# Side-chain swaps in a minibinder against a DUF4352 domain-containing protein

The target is a DUF4352 domain-containing protein from a Chlorobiaceae bacterium.

Target sequence: MNVNAYAAPTVRVIEQNIPSGGHIKSFVYTPYEKACYEEAFQADAEGESQAVKAARISSVPKGGIVTINFETKKTGIVETESWIYVVTDDSGKELYRRQGLPSIASPGGKDGLYNFDALLIPVKLPDSFRINIISRSHNAQNVYQVSSGHSAVAIL

Starting binder sequence: GAEEFKRKLDSLLREFTELKAEGKLTEENVKYLEKVMKYAKQLRRDIDKHNPIYARMWIGQIQGILNYLREEAAK

Predicted starting complex, target first:
Amino acid sequence: MNVNAYAAPTVRVIEQNIPSGGHIKSFVYTPYEKACYEEAFQADAEGESQAVKAARISSVPKGGIVTINFETKKTGIVETESWIYVVTDDSGKELYRRQGLPSIASPGGKDGLYNFDALLIPVKLPDSFRINIISRSHNAQNVYQVSSGHSAVAIL
Amino acid sequence: GAEEFKRKLDSLLREFTELKAEGKLTEENVKYLEKVMKYAKQLRRDIDKHNPIYARMWIGQIQGILNYLREEAAK
Repeated sequence: MNVNAYAAPTVRVIEQNIPSGGHIKSFVYTPYEKACYEEAFQADAEGESQAVKAARISSVPKGGIVTINFETKKTGIVETESWIYVVTDDSGKELYRRQGLPSIASPGGKDGLYNFDALLIPVKLPDSFRINIISRSHNAQNVYQVSSGHSAVAIL
Repeated sequence: GAEEFKRKLDSLLREFTELKAEGKLTEENVKYLEKVMKYAKQLRRDIDKHNPIYARMWIGQIQGILNYLREEAAK
């Protein structure tokens, strides 16, 4: 299967209103098929059995994986626990929701600290969707538009 | 699976404890180390509840912080 035949997913910022620590350094969407390929590739690279490889692939969430890396100013501050993630289609219909989990910032050098969270989305997503990050503590949100670029595995 | 992740987290926690005991970190980096250890303990306690992909991402982050603090201790 050629999971890389199409353009990579694109992410556009619609709103970015969460203060300090909400400045996204990177926002990466890995569609289901690509995430499956990456798990299989890693299993092979580590010499894992076919049973372990199959288990890794079965753990891939059907909606894929969103990784959000963002800038923070203080070591060890956990801001993601106060967030709510809401995934919608383009019309605003909610498809998935999750509260943020505790996270820990890591240094990327003395000039900046990185924090991240990951959304493992358990439901199949349309080719175009939105992710809303809602900060309850700031009463503010960030909104991102995601277009996956490919939605199907090649079929004969 | 989860048992392997638990063993990795236990090993990381031992290495953080040993690094702290060397006495070569600044006070600020000791406080950071203690926060990371607290986070690692919480992740270890809850590891069975997490998707393995998520668990591997965070274990990798914790390992990276240990590597950073070892470099700091060597200064």

All structures and binding effects described here are computed predictions, and none has been measured.

## Candidate 1: Y54M

Is the Y54M variant a stronger binder?

Prediction: No, it binds about as well, and the starting design remains the running best. Binder Tyr54, in helix 3, lies against target Leu101, Ala118 and Leu120 and hydrogen-bonds to Asp117. Methionine keeps only the Ala118 and Leu120 contacts. Neighbours may compensate: binder Trp58 reaches target Leu101, and binder Gln61 bonds to target Asn115.

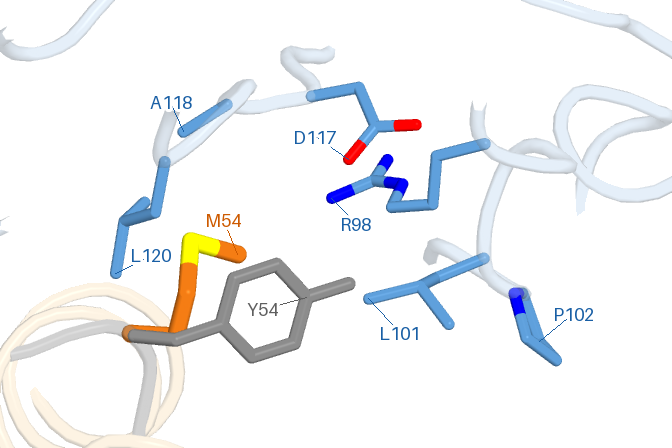
Y54M near target Leu101, Asp117, Ala118 and Leu120, with the old side chain gray, the new one orange and target residues blue. Throughout, dashed lines are the polar contacts of just the one model drawn; the text goes by what most predictions agree on, which may be fewer bonds.

## Candidate 2: W58R

Is W58R tolerated without loss of affinity?

Prediction: Yes, and affinity even improves, so the swap enters the running best. In binder helix 3, Trp58 rests against target Ser103, Ile104 and Phe116. Arginine retains the Phe116 contact, hydrogen-bonds to Asn115 and the Phe116 backbone, and forms a salt bridge with Asp117. These polar links probably outweigh binder Tyr54 letting go of target Asp117 and Ala118.

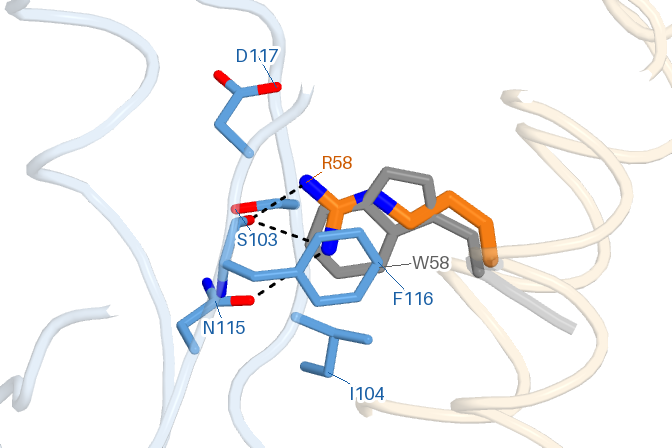
W58R beside target Asn115, Phe116 and Asp117.

## Candidate 3: I65S

Would dropping I65S mean missing a better binder?

Prediction: No, it binds about the same and is set aside. Binder Ile65, in helix 3, leans on target Ile104 and Ser106, whereas serine only grazes Ser106. That hydrophobic contact appears to contribute little.

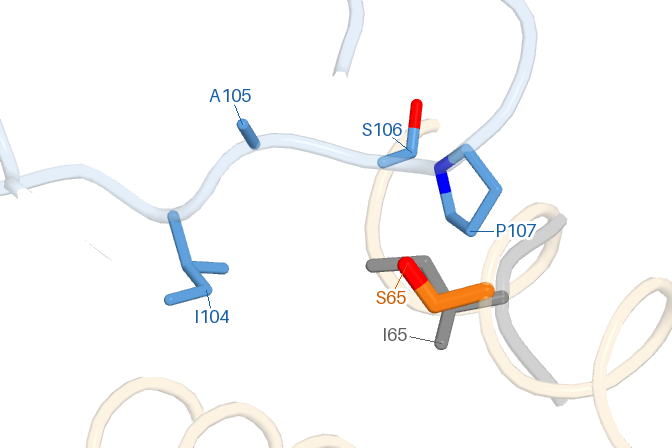
I65S near target Ile104 and Ser106.

## Candidate 4: V36F

Is V36F expected to enhance or reduce affinity?

Prediction: Neither, so valine stays. Binder Val36, in helix 2, touches target Ile104, and the larger phenylalanine also reaches Ala105 and Ser106. Hydrogen bonds from binder Tyr32 to the target Ala105 backbone and from binder Arg58 to target Asn115 disappear, perhaps cancelling the extra packing.

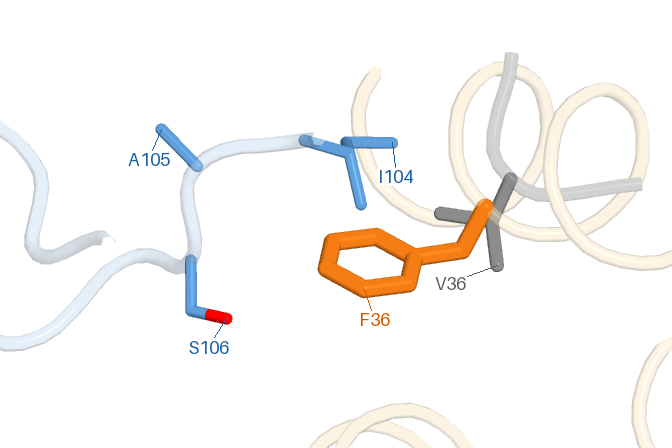
V36F alongside target Ile104, Ala105 and Ser106.

## Candidate 5: K35E

Does K35E improve or worsen binding to the target?

Prediction: It looks neutral and is not kept. Lys35, in binder helix 2, skims target Thr75 and Ile104, while glutamate settles against Gly76. Neither forms a salt bridge with the target, which may be why reversing the charge matters so little.

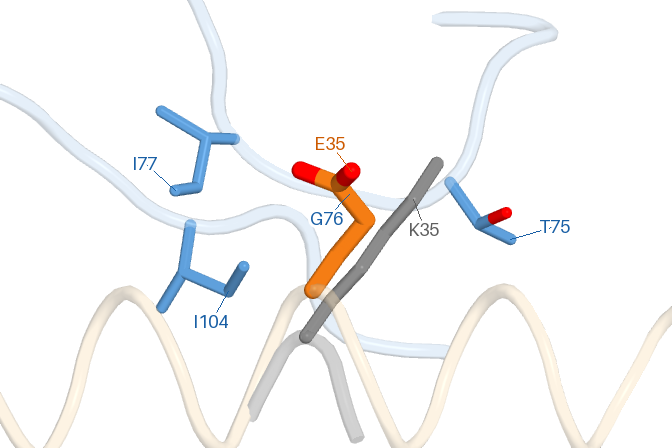
K35E with target Thr75, Gly76, Ile77 and Ile104.

## Candidate 6: R58S

What is the effect of R58S on binding?

Prediction: Unfavourable. Binding suffers, and the binder keeps Arg58. Serine makes no lasting contact with the target, giving up the Asp117 salt bridge and the links to Asn115 and Phe116. A short, uncharged side chain seems unable to span this gap.

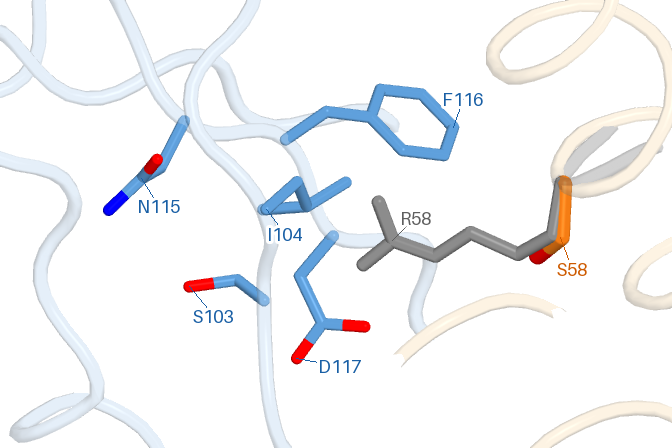
R58S opposite target Asn115, Phe116 and Asp117.

## Candidate 7: R56K

Does R56K make a stronger binder?

Prediction: No, it binds about equally well, leaving the running best unchanged. Binder Arg56, in helix 3, forms a salt bridge with target Glu39, and lysine pairs with target Glu46 instead. Both sit near the like charge of the target's own Arg56, so the balance of attraction and repulsion is probably similar.

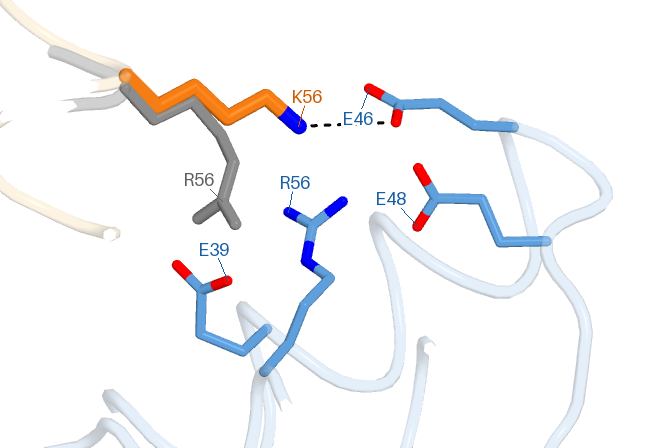
R56K among target Glu39, Glu46, Glu48 and Arg56.

## Candidate 8: Y32I

Can the binder tolerate Y32I without losing affinity?

Prediction: Yes, with affinity about unchanged, though the swap is not adopted. Binder Tyr32, in helix 2, sits against target Pro107 and hydrogen-bonds to the Ala105 backbone. Isoleucine preserves the proline contact but has no hydroxyl, suggesting that the hydrogen bond is dispensable.

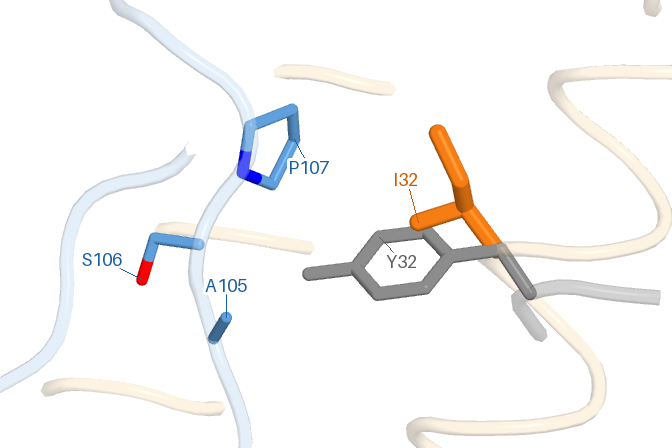
Y32I near target Ala105 and Pro107.

## Candidate 9: R58Y

Would leaving out R58Y mean overlooking a better binder?

Prediction: No, binding declines, and the swap is dropped. Like binder Arg58, tyrosine lies against target Phe116 and bonds to its backbone. However, it loses target Asn115 and offers Asp117 a hydrogen bond in place of a salt bridge. Positive charge therefore seems to matter beyond reach alone, although binder Ile53 and Tyr54 also lose some packing.

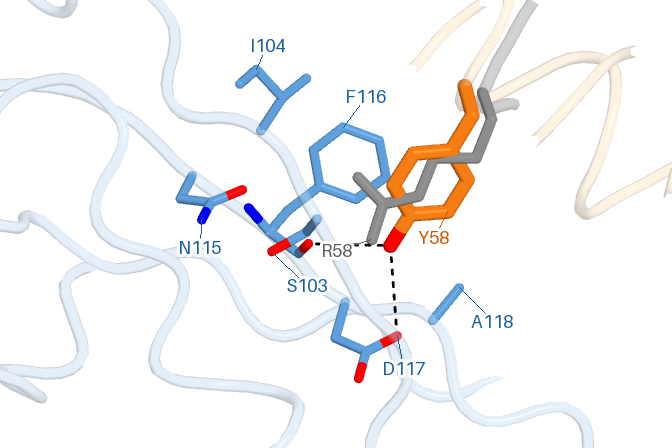
R58Y beside target Asn115, Phe116 and Asp117.

## Candidate 10: E28D

Is E28D expected to raise or lower affinity?

Prediction: Neither, and the running best stands. At position 28 of binder helix 2, neither glutamate nor the shorter aspartate holds a consistent contact with the target. With the charge preserved too, the target presumably meets much the same surface.

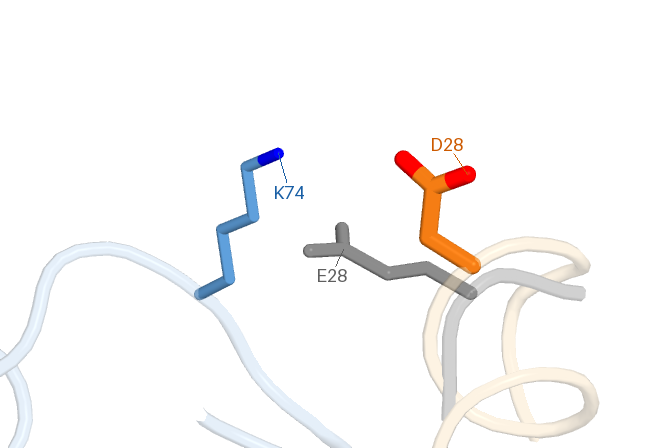
E28D with target Lys74.

## Candidate 11: V36A

Does V36A improve or worsen binding to the target?

Prediction: It improves binding, so V36A joins W58R in the running best. Binder Val36 presses against target Ile104, which alanine scarcely reaches. Binder Tyr32 now meets Ile104, while binder Ile65 leaves target Ser106. A smaller side chain may let helix 2 settle differently against this loop, but bulky phenylalanine carries no predicted penalty, so size alone does not explain the gain.

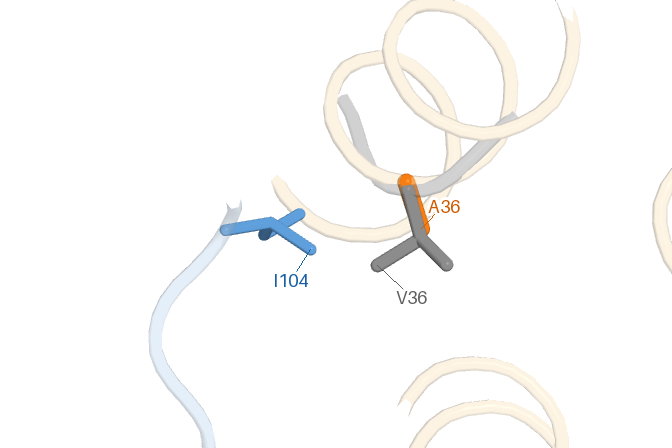
V36A next to target Ile104.

## Candidate 12: Y32L

How does Y32L affect binding?

Prediction: Binding is essentially unaltered, and binder Tyr32 stays. Leucine keeps target Pro107 but loses the Ile104 contact and the Ala105 backbone bond. Binder Gln61 also loses its bond to target Ser106. This tolerance casts doubt on Tyr32's contact with Ile104 as the reason for the V36A gain.

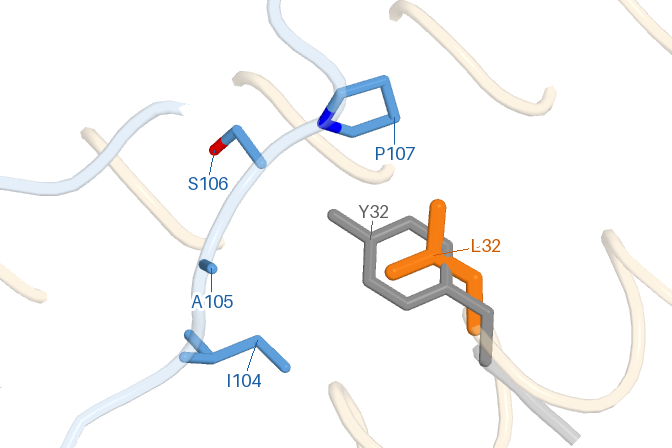
Y32L alongside target Ile104, Ala105 and Pro107.

## Candidate 13: R58W

Is the R58W variant a stronger binder?

Prediction: No, it is far weaker and is discarded. Restoring tryptophan at binder position 58 leaves only packing against target Phe116, without arginine's hydrogen bonds or Asp117 salt bridge. Binder Gln61 also loses target Asn115. Binder Tyr54 regains target Asp117 and Ala118, apparently too little to compensate.

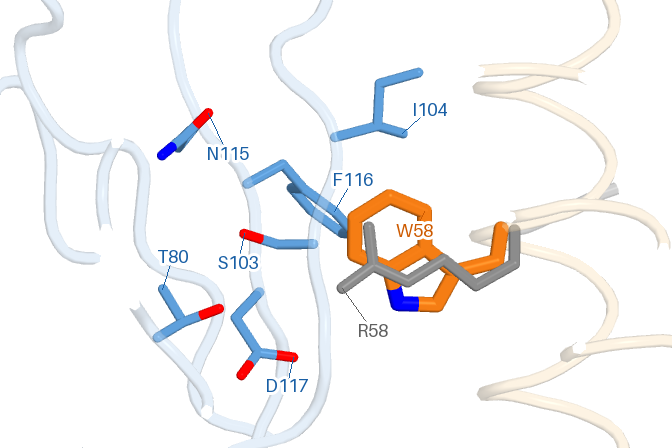
R58W near target Asn115, Phe116 and Asp117.

## Candidate 14: Q61L

Is Q61L tolerated without loss of affinity?

Prediction: No, much affinity is lost, so glutamine stays. Binder Gln61, in helix 3, hydrogen-bonds to the target's Ile104 backbone, Ser106 and Asn115 while resting on Phe116. Leucine merely nestles against Ile104 and Ser106. Its nonpolar side chain cannot replace the amide and probably leaves those polar groups poorly satisfied.

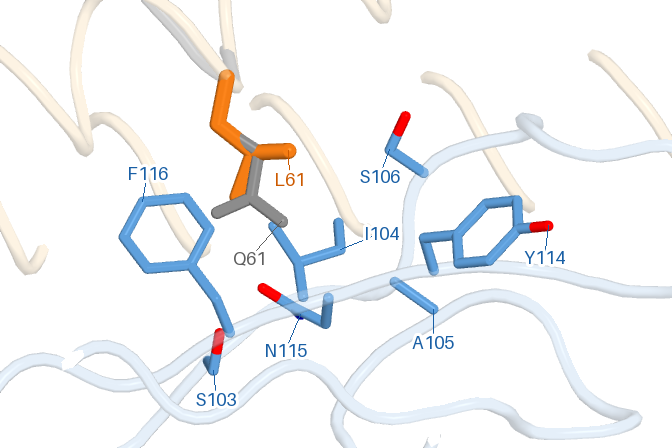
Q61L among target Ile104, Ser106, Asn115 and Phe116.

## Candidate 15: Y54F

Would passing over Y54F mean missing a better binder?

Prediction: No, binding declines, and binder Tyr54 is retained. Phenylalanine keeps tyrosine's contacts with target Leu101 and Leu120 and adds Ala118, while binder Ile53 slips off Leu120. The contacts do not clearly explain the loss: the hydroxyl has no bond to the target in the running best, and methionine, which also lacks it, is tolerated in the starting design.

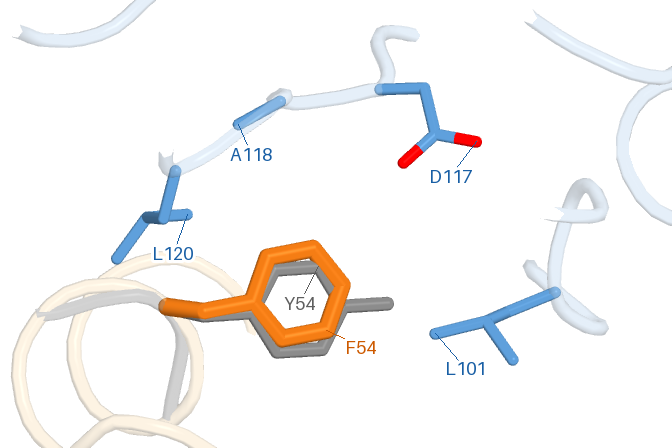
Y54F with target Leu101, Asp117, Ala118 and Leu120.

## Candidate 16: R58E

Is R58E expected to enhance or reduce affinity?

Prediction: It reduces affinity sharply and is not kept. Glutamate holds none of binder Arg58's contacts with target Asn115, Phe116 and Asp117. It also brings a negative charge toward Asp117, so repulsion likely adds to the cost of the missing bonds.

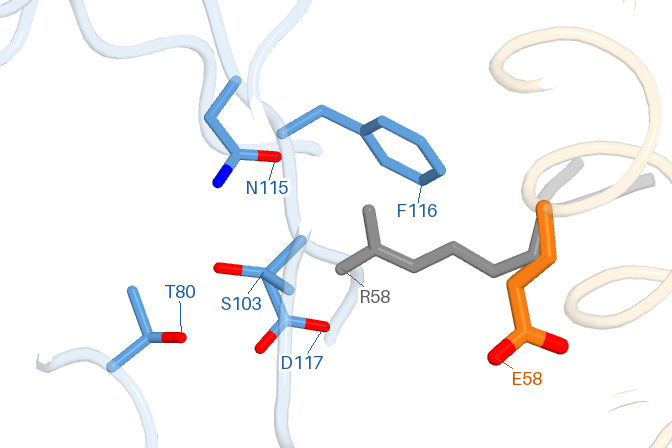
R58E opposite target Asn115, Phe116 and Asp117.

## Candidate 17: K35R

Does K35R improve or worsen binding?

Prediction: Neither, so the running best is unchanged. Binder Lys35 only brushes target Ile104, while arginine lies against target Ile77. Together with K35E, this suggests a peripheral position where a little extra contact is worth little.

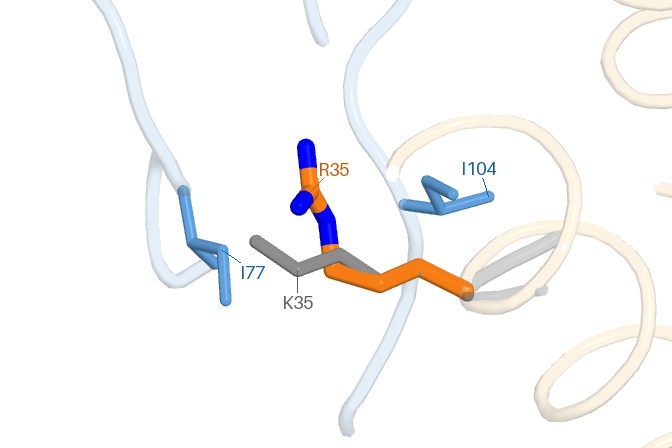
K35R near target Ile77 and Ile104.

## Candidate 18: I53A

What does I53A do to binding?

Prediction: Binding suffers, and isoleucine stays. Binder Ile53, early in helix 3, fits against target Glu39, Val60, Ile65 and Leu120. Alanine makes only glancing contact with target Ser59 and Leu120, probably leaving this largely hydrophobic patch underfilled.

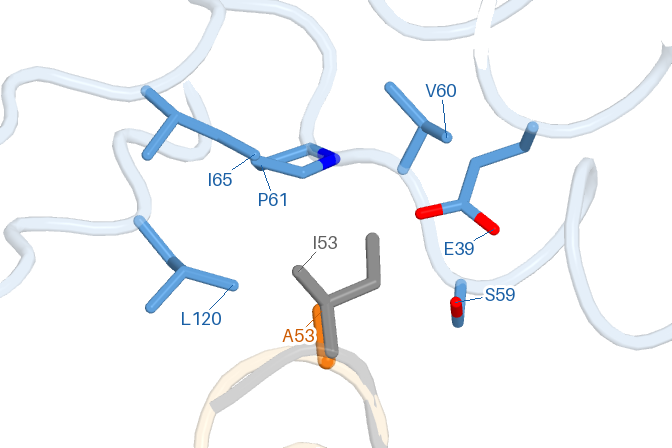
I53A among target Glu39, Val60, Ile65 and Leu120.

## Candidate 19: Q61N

Does Q61N make a stronger binder?

Prediction: No, a weaker one, so binder Gln61 remains. Asparagine keeps the bond to target Ser106 and the Phe116 contact but misses Asn115 and the Ile104 backbone. Binder Arg58 loses its Asn115 bond too. The same amide on a shorter stem seems unable to reach all of glutamine's partners.

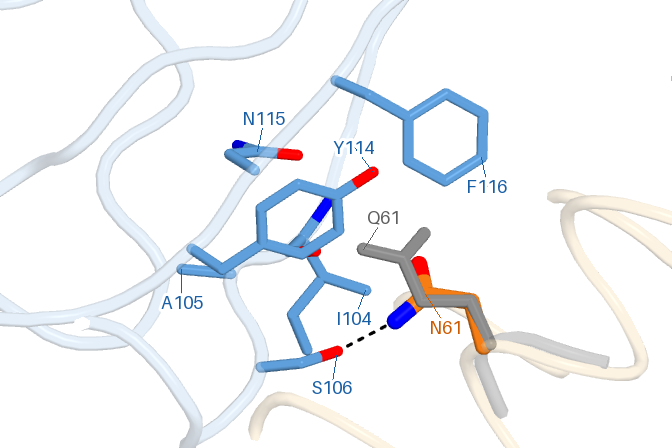
Q61N beside target Ile104, Ser106, Asn115 and Phe116.

## The final design: W58R and V36A

The overall best carries W58R and V36A. It is predicted to bind far better than the starting design, and its interface is modelled with confidence.

Final binder sequence: GAEEFKRKLDSLLREFTELKAEGKLTEENVKYLEKAMKYAKQLRRDIDKHNPIYARMRIGQIQGILNYLREEAAK

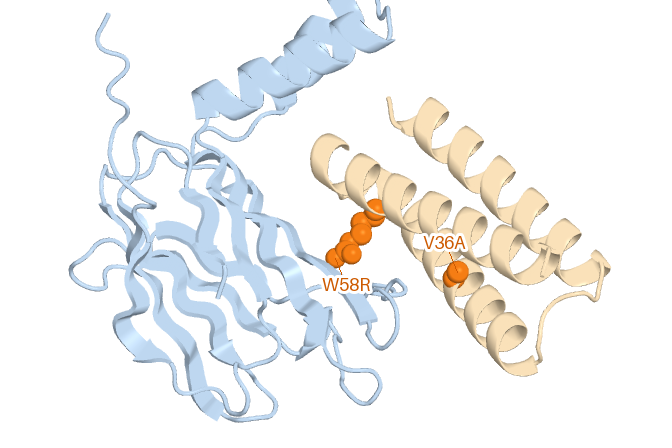
The whole final complex, with the target pale blue, the binder pale orange and the W58R and V36A side chains as orange spheres.

## What this target wants from a binder

The predictions favour an interface carried by binder helix 3, especially positions 53, 58 and 61. Position 58 does best with arginine, whose length and positive charge suit target Asp117 and nearby hydrogen-bond partners. Serine and tyrosine fare worse there, and tryptophan and glutamate far worse. Position 61 favours glutamine, which links the target loop at Ile104 and Ser106 to the strand at Asn115. Shortening it lowers predicted affinity, and nonpolar leucine lowers it much more. Position 53 favours the hydrophobic bulk of isoleucine over alanine against target Val60, Ile65 and Leu120.

The models also prefer alanine at binder position 36, and tyrosine over phenylalanine at 54, for reasons that remain uncertain. Binder positions 28, 32, 35, 56 and 65 accept the swaps tried with little predicted change. Extra contact alone is an unreliable guide, and the changes most worth avoiding are those that remove the positive charge at 58, the long amide at 61 or the bulk at 53.